# Fitting a nanobody to an archaeal MIP18 family-like protein

The nanobody covers a patch of β-strands, with neighbouring loops and helices, on an archaeal MIP18 family-like domain-containing protein. Acidic side chains lie beside hydrophobic ones on this surface. Every structure and binding verdict here comes from computation, not experiment.

Target sequence: MSEASSAIHRTVARTLRKRKDPHGKSITDPAVLKGVEIDDAGIVELWIRPSNPHCPCCLDDLIDLRGVLKKQRGILACHIEVVGIPQSDRWTAAVNE

Starting nanobody: QVQLQESGGGLVQPGGSLRLSCAASGFTVSDSLMSWVRQAPGEGREWVSYIFRGSSSTYYADSVKGRFTIARDNVKNTLYLLMDSLKSDDTAVYYCARKTSKGPTSDITYGKYVWGQGTQVTVSS

This is the structural model for those sequences.
């Protein structure tokens, strides 16, 4: 839509395309990535179902992913909503600390 | 119809405090990403703070960290910005903004903002 949103979209897409989770699953797999929302302000929201809901490494990976995205040009903030698992609220809180 | 009405701005001396309010109607503030954005004369807009849906996750621009606090009152459906230790650099029109979001979908979505009319904050000795 806007040029700013288009640039942010491309940056997020490139970042996610390069990335695999600790179990070798692509972050862009539809079983994992449930949604992306962007805007002109540079606030990025992701909805992610971790591939293994019992693995601390998946939690740590999401913390790292948020950190990587926050550092990208044009991204002011990143929020990752963890979905589709038990205790998703606790995961979401931990990831976005 | 969605409306945002800011209030609480004014003239204060450096070191002073203000509380800005944003009364919302037509939606529930806790269900949206809500922001405070400021614009000084001749400058671009600066996202000062935002609060994600649910009340646990917040962000502050480096220029205001430790001095400003964003908060919601779900009973009054109102967003606040508590500003302490104000400096002349904080002089701006402050806008309340709501991000419209549909949550997870099969497609990438683009969020849009609804804005209030703004309230002037002037910090001057």
């Amino acid at each position: 839509m806007s040029e700013a949103s288009s640039a942010i979209h491309r940056t997020v897409a490139r970042t996610l395309r390069k990335r695999k989770d600790p179990h070798g699953k692509s972050i862009t797999d539809p079983a994992v990535l449930k949604g992306v929302e962007i805007d002109d302000a540079g606030i990025v929201e992701l909805w992610i179902r971790p591939s293994n809901p019992h693995c601390p490494c998946c939690l740590d990976d999401l913390i790292d992913l948020r950190g990587v995205l926050k550092k990208q040009r044009g991204i002011l903030a990143c929020h990752i909503e963890v979905v589709g698992i038990p205790q998703s609220d606790r995961w979401t809180a931990a990831v976005n600390e | 119809q969605v409306q945002l009405q800011e209030s609480g701005g004014g003239l204060v001396q450096p070191g002073g405090s203000l509380r800005l309010s944003c009364a919302a109607s037509g939606f529930t503030v806790s269900d949206s990403l809500m922001s405070w954005v400021r614009q000084a004369p001749g400058e671009g807009r600066e996202w000062v703070s935002y609060i994600f849906r649910g009340s646990s996750s917040t962000y502050y621009a480096d220029s205001v960290k430790g001095r400003f606090t964003i908060a919601r009152d779900n009973v009054k459906n109102t967003l606040y910005l508590l500003m302490d230790s104000l400096k002349s650099d904080d002089t701006a029109v402050y806008y309340c903004a709501r991000k419209t979001s549909k949550g997870p979908t099969s497609d990438i979505t683009y969020g849009k903002y609804v804005w209030g009319q703004g309230t002037q904050v002037t910090v001057s000795s």

Each candidate edits the running best, initially the starting nanobody, and its edits carry forward only if they bring a predicted gain.

## 1. T100V+Y113P

What does T100V+Y113P do in the CDR3 loop?

Result: The pair is predicted to destabilize the complex. T100 only grazes target E37, whereas Y113 packs against and hydrogen-bonds to target D39. No reliable pose emerges. Proline cannot make tyrosine's bond and restricts the backbone, a plausible cause, though this candidate does not separate the edits.

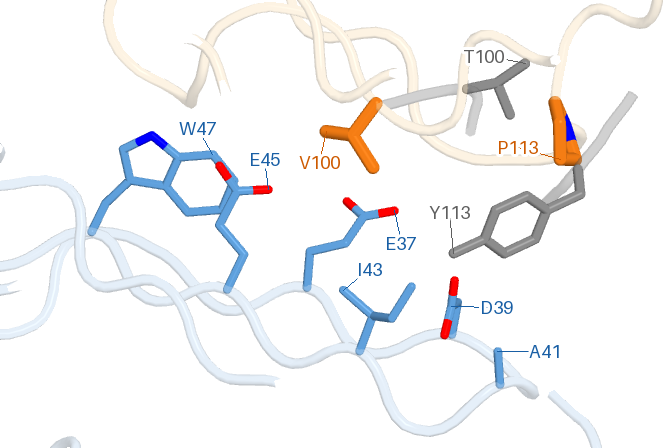
T100V+Y113P near target E37 and D39, with old side chains gray, new ones orange and target residues blue. Only one of the repeated predictions is pictured each time, with dashes for its possible hydrogen bonds; a bond that most other predictions lack is treated as absent in the text.

## 2. L33I

Does L33I, which moves a side-chain branch in CDR1, matter?

Result: Predicted binding is about the same. L33 rests against target I43, while isoleucine merely brushes target E45, suggesting that the leucine contact adds little.

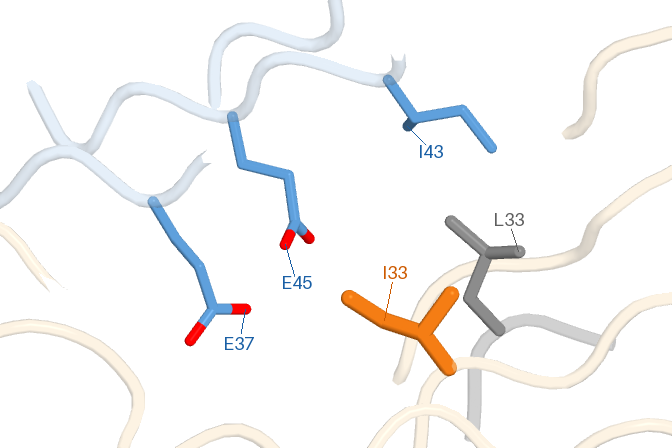
L33I beside target I43 and E45.

## 3. P104L

How does CDR3 respond to P104L?

Result: There is no clear predicted change. Leucine lies against target K34 and W47 as proline does, so the ring appears dispensable. Elsewhere, the binder's own framework W47 loses contact with target L76.

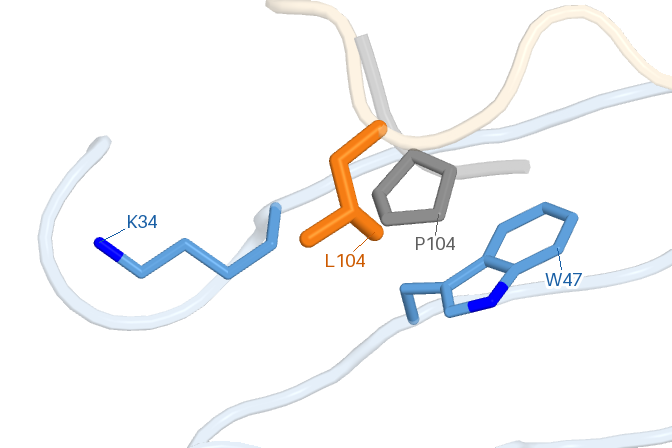
P104L with target K34 and W47.

## 4. Y59N+T105I

What follows from Y59N+T105I, spanning CDR2 and CDR3?

Result: Predicted binding is weaker. Y59 covers target L76, while T105 hardly reaches target K34 and G35. The candidate cannot be placed with confidence. Trading an aromatic ring for a small polar amide may sacrifice hydrophobic packing, but either edit could be responsible.

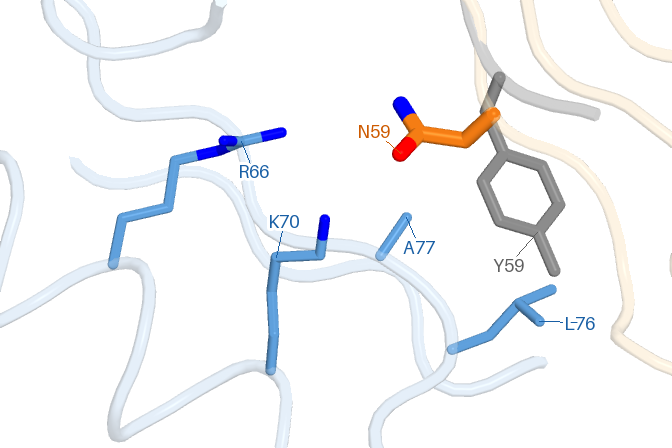
Y59N near target L76 and A77.

## 5. P104Y

What happens when P104Y brings an aromatic ring into CDR3?

Result: Predicted stability holds level. Tyrosine keeps the contacts with target K34 and W47, and the binder's K102 backbone gains a hydrogen bond to target E37. This position seems to accept quite different shapes.

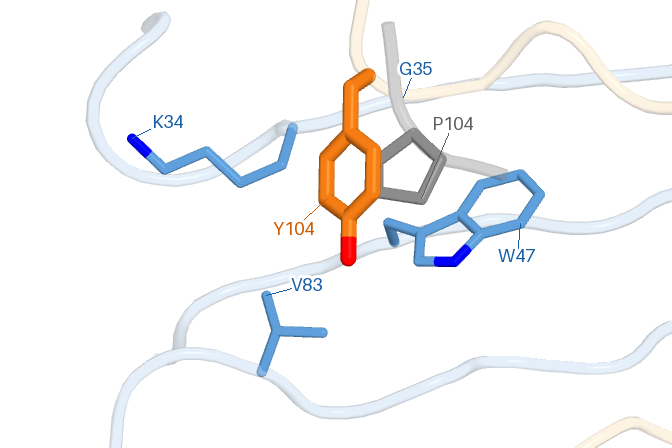
P104Y beside target K34, G35 and W47.

## 6. T109L

How does T109L, which removes a CDR3 hydroxyl, fare?

Result: The prediction is essentially unchanged. Packing against target E37 replaces a hydrogen bond to it, and the backbone bonds to target V36 and I38 survive. Although other contacts shift, this main-chain pairing probably matters more than the side chain.

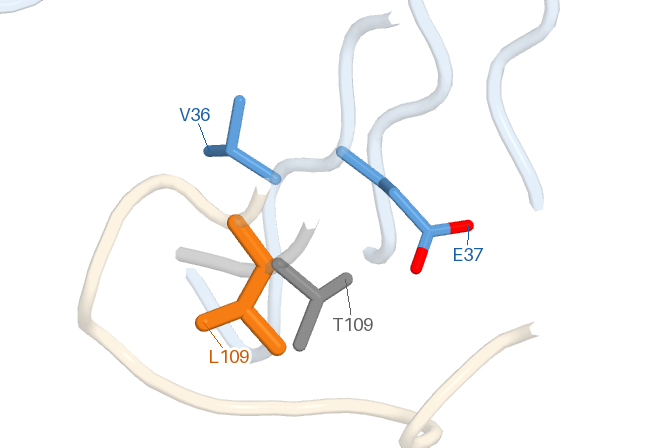
T109L with target V36 and E37.

## 7. G111R

What comes of adding a long, charged side chain to CDR3 with G111R?

Result: It brings a predicted loss. G111 bonds backbone to backbone with target I38, and the arginine version finds no dependable pose. Despite the acidic residues nearby, such a close approach may leave no room for a large side chain.

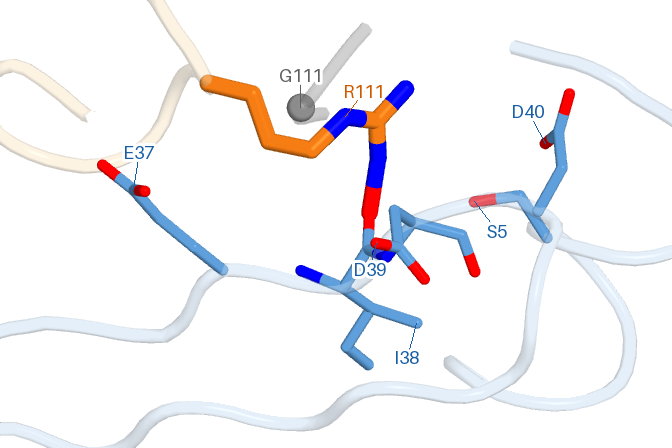
G111R near target E37, I38 and D39.

## 8. Y110L

Does replacing a CDR3 ring through Y110L make a difference?

Result: Predicted binding stays comparable. Y110 contacts target S5, I38, D39 and D40, hydrogen-bonding to D40. Leucine keeps only I38 and D39, while binder Y59 picks up target A77. That reduced packing appears sufficient in this design.

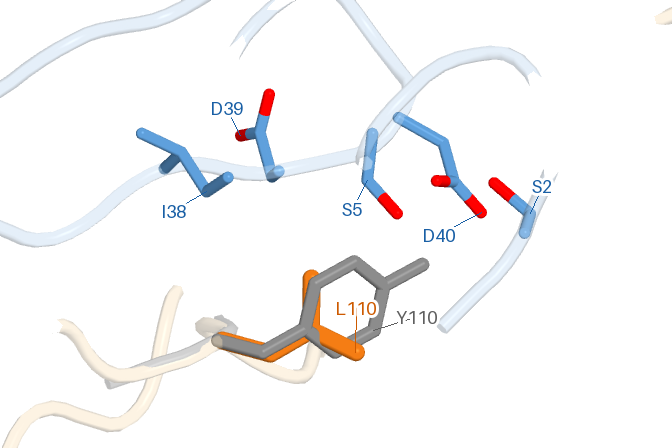
Y110L among target S5, I38, D39 and D40.

## 9. K99H

What is the effect of K99H at the base of CDR3?

Result: The edit is predicted to destabilize the complex. K99 forms salt bridges with target D39 and E45 and hydrogen-bonds to the target I43 backbone. With histidine, the pose is uncertain. Shorter and mostly neutral, it probably cannot span these acidic groups.

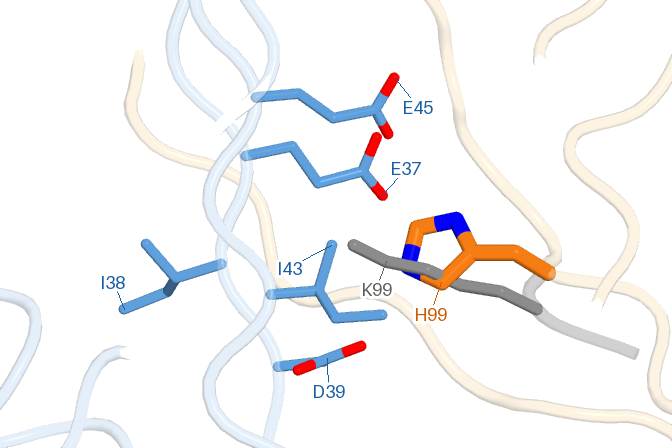
K99H facing target E37, D39, I43 and E45.

## 10. Y50R

How does Y50R in CDR2 affect the complex?

Result: Predicted binding weakens. Y50 sits on target I43 and A77, and no convincing arrangement is found with arginine. These nonpolar partners would likely offer little compensation for burying a charge.

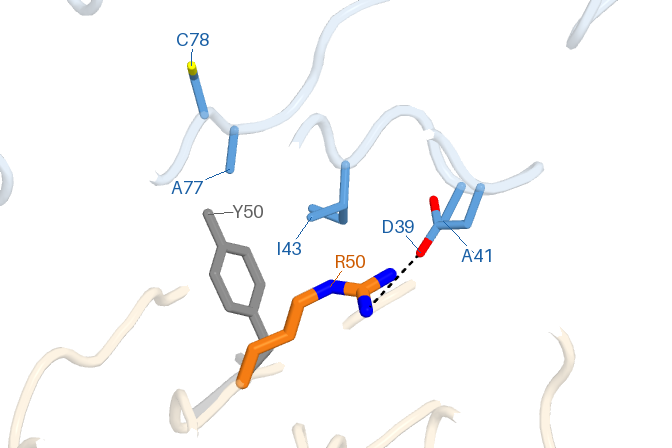
Y50R near target I43 and A77.

## 11. Y110I+Y113F

What happens when Y110I+Y113F replaces two CDR3 tyrosines?

Result: The pair is neutral in the prediction. I110 contacts target M1 and I38, and F113 lies against target D39 and A41. Both hydroxyl bonds disappear, while the binder's K102 backbone gains a bond to target E37. Neither hydroxyl looks essential here.

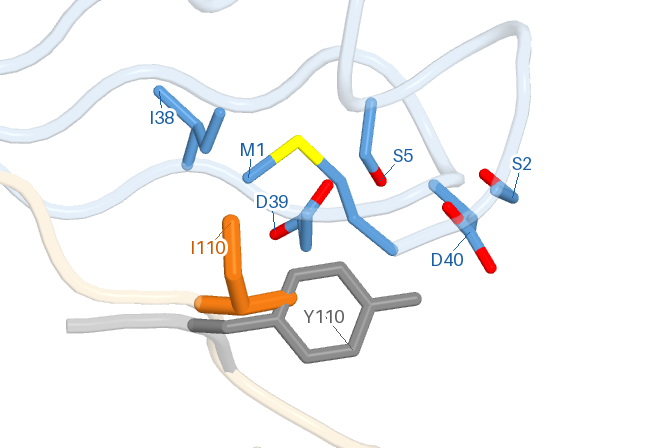
Y110I beside target M1, S5 and I38.

## 12. Y110F

What does removing just the hydroxyl, with Y110F, do?

Result: Predicted stability is much the same. Phenylalanine preserves the packing against target S5, I38, D39 and D40 without the hydrogen bond to D40, again suggesting that this bond contributes little.

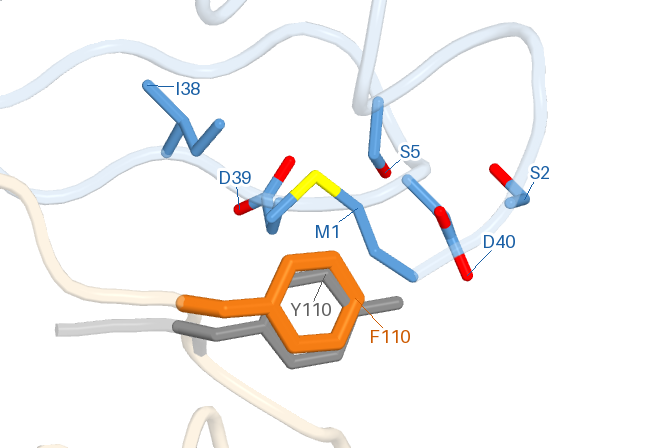
Y110F with target S5, I38, D39 and D40.

## 13. S57D+K99R

How does S57D+K99R, in CDR2 and CDR3, compare with the running best?

Result: The pair is predicted to stabilize the complex, and this candidate becomes the running best. S57 only skims target H79 and N96, whereas D57 hydrogen-bonds to H79, packs against N96 and forms a salt bridge with target R66.

R99 keeps lysine's salt bridges, adds one to target E37 and packs against target I43. Its broad, charged guanidinium group plausibly suits the acidic cluster in a way histidine cannot. Both edits add contacts, so neither can take the credit alone.

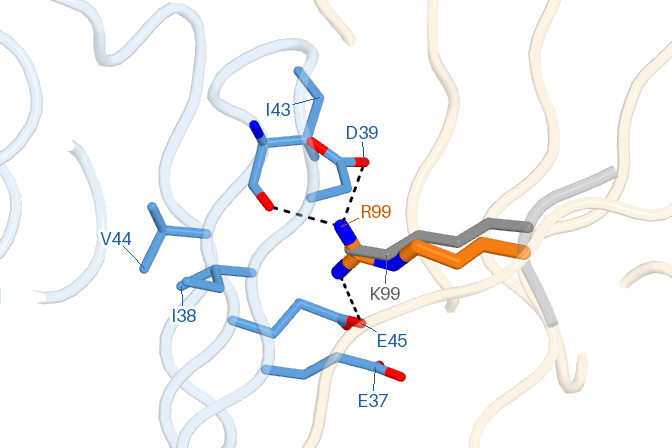
K99R among target E37, D39, I43 and E45.

## 14. S106G

What follows when S106G removes a CDR3 side chain?

Result: This is a predicted gain, and the edit carries forward. Serine scarcely meets target K34, but glycine makes a backbone-to-backbone hydrogen bond with it. Binder S101 and the K102 backbone also gain bonds to target E45 and E37, respectively. Glycine's flexibility may let the loop settle against the strand.

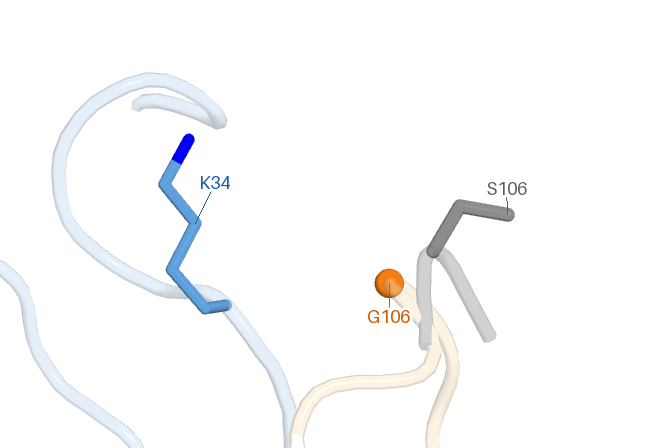
S106G beside target K34.

## 15. Y110I

How does Y110I fare alone on the present running best?

Result: Predicted binding is weaker. Y110 now packs against target M1, S5, H9 and I38 and hydrogen-bonds to H9, while isoleucine retains only M1 and I38. The ring's new contact with the helix may explain the contrast with candidate 11, although that candidate also carries Y113F.

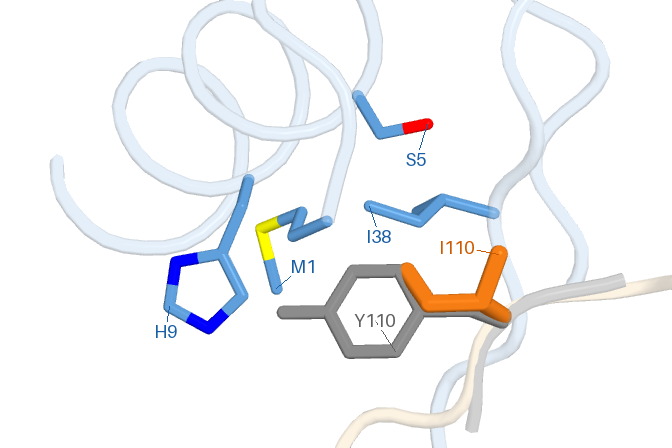
Y110I with target M1, S5, H9 and I38.

## 16. L33G

What does stripping a CDR1 side chain with L33G do?

Result: Predicted binding is stronger, giving a new running best. Glycine gives up leucine's contact with target I43 and has no steady partner. Binder F52 and Y59 gain packing against target A77, and binder R53 gains a salt bridge to target E37. Other contacts vanish, including binder S101's bond to target E45. Removing bulk may let CDR2 settle differently, but the contacts alone do not establish the cause.

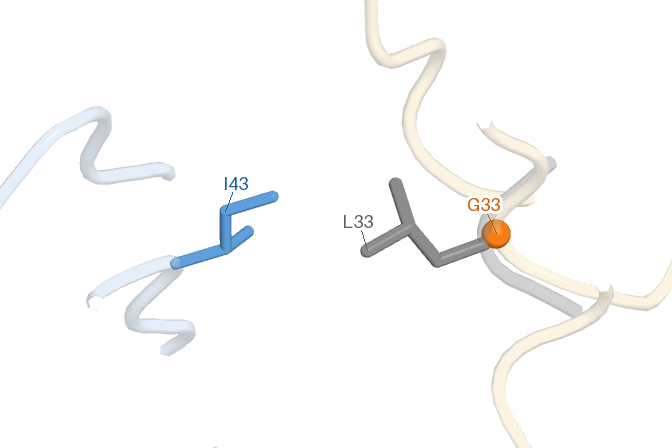
L33G near target I43.

## 17. Y113P

What does Y113P do without T100V?

Result: The predicted loss is large. Y113 packs against and hydrogen-bonds to target D39, and the proline version has no trustworthy pose. Since phenylalanine is tolerated in candidate 11, the missing ring or constrained backbone is a likelier cause than the missing hydroxyl.

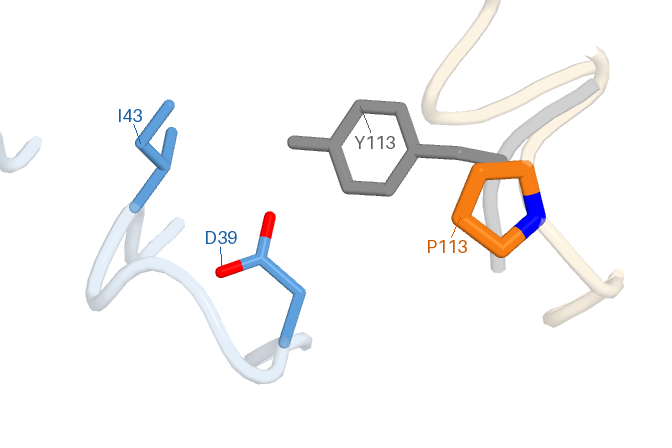
Y113P laid onto the earlier design's pose, near target D39 and I43.

## What this target wants from a binder

The overall best is candidate 16, carrying L33G+S57D+K99R+S106G, with far stronger predicted binding than the starting nanobody.

Final nanobody: QVQLQESGGGLVQPGGSLRLSCAASGFTVSDSGMSWVRQAPGEGREWVSYIFRGSSDTYYADSVKGRFTIARDNVKNTLYLLMDSLKSDDTAVYYCARRTSKGPTGDITYGKYVWGQGTQVTVSS

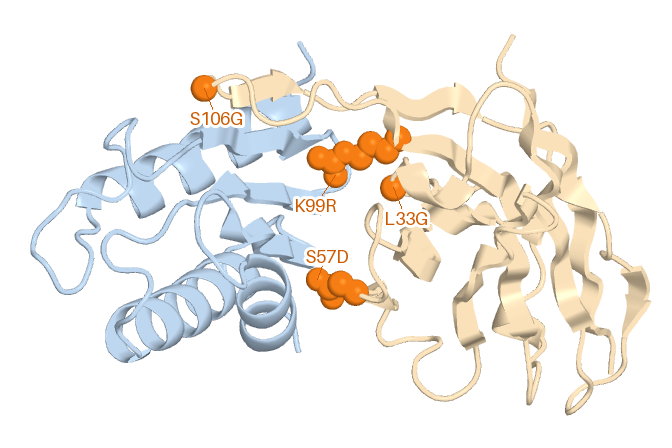
The whole final complex, with the target pale blue, the binder pale orange and side chains that differ from the start as orange spheres.

The predictions favor a CDR3 whose backbone pairs with the target strand at K34, V36 and I38, with glycine at binder positions 106 and 111. Around it, they favor complementary charges: binder R99 and R53 at the target's E37, D39 and E45 cluster, and binder D57 beside target R66. The benefit of D57 and R99 is seen only as a pair.

Binder aromatics W47, Y50, F52 and Y59 cover the nonpolar patch of target A41, I43, L76 and A77. In the later design, tyrosine is preferred to isoleucine at binder position 110 and glycine to leucine at 33, while an aromatic ring suits 113. Positions 104 and 109 tolerate the replacements tried.

The predictions argue against histidine at binder position 99, arginine at 50 or 111, the Y59N+T105I combination and, above all, proline at 113.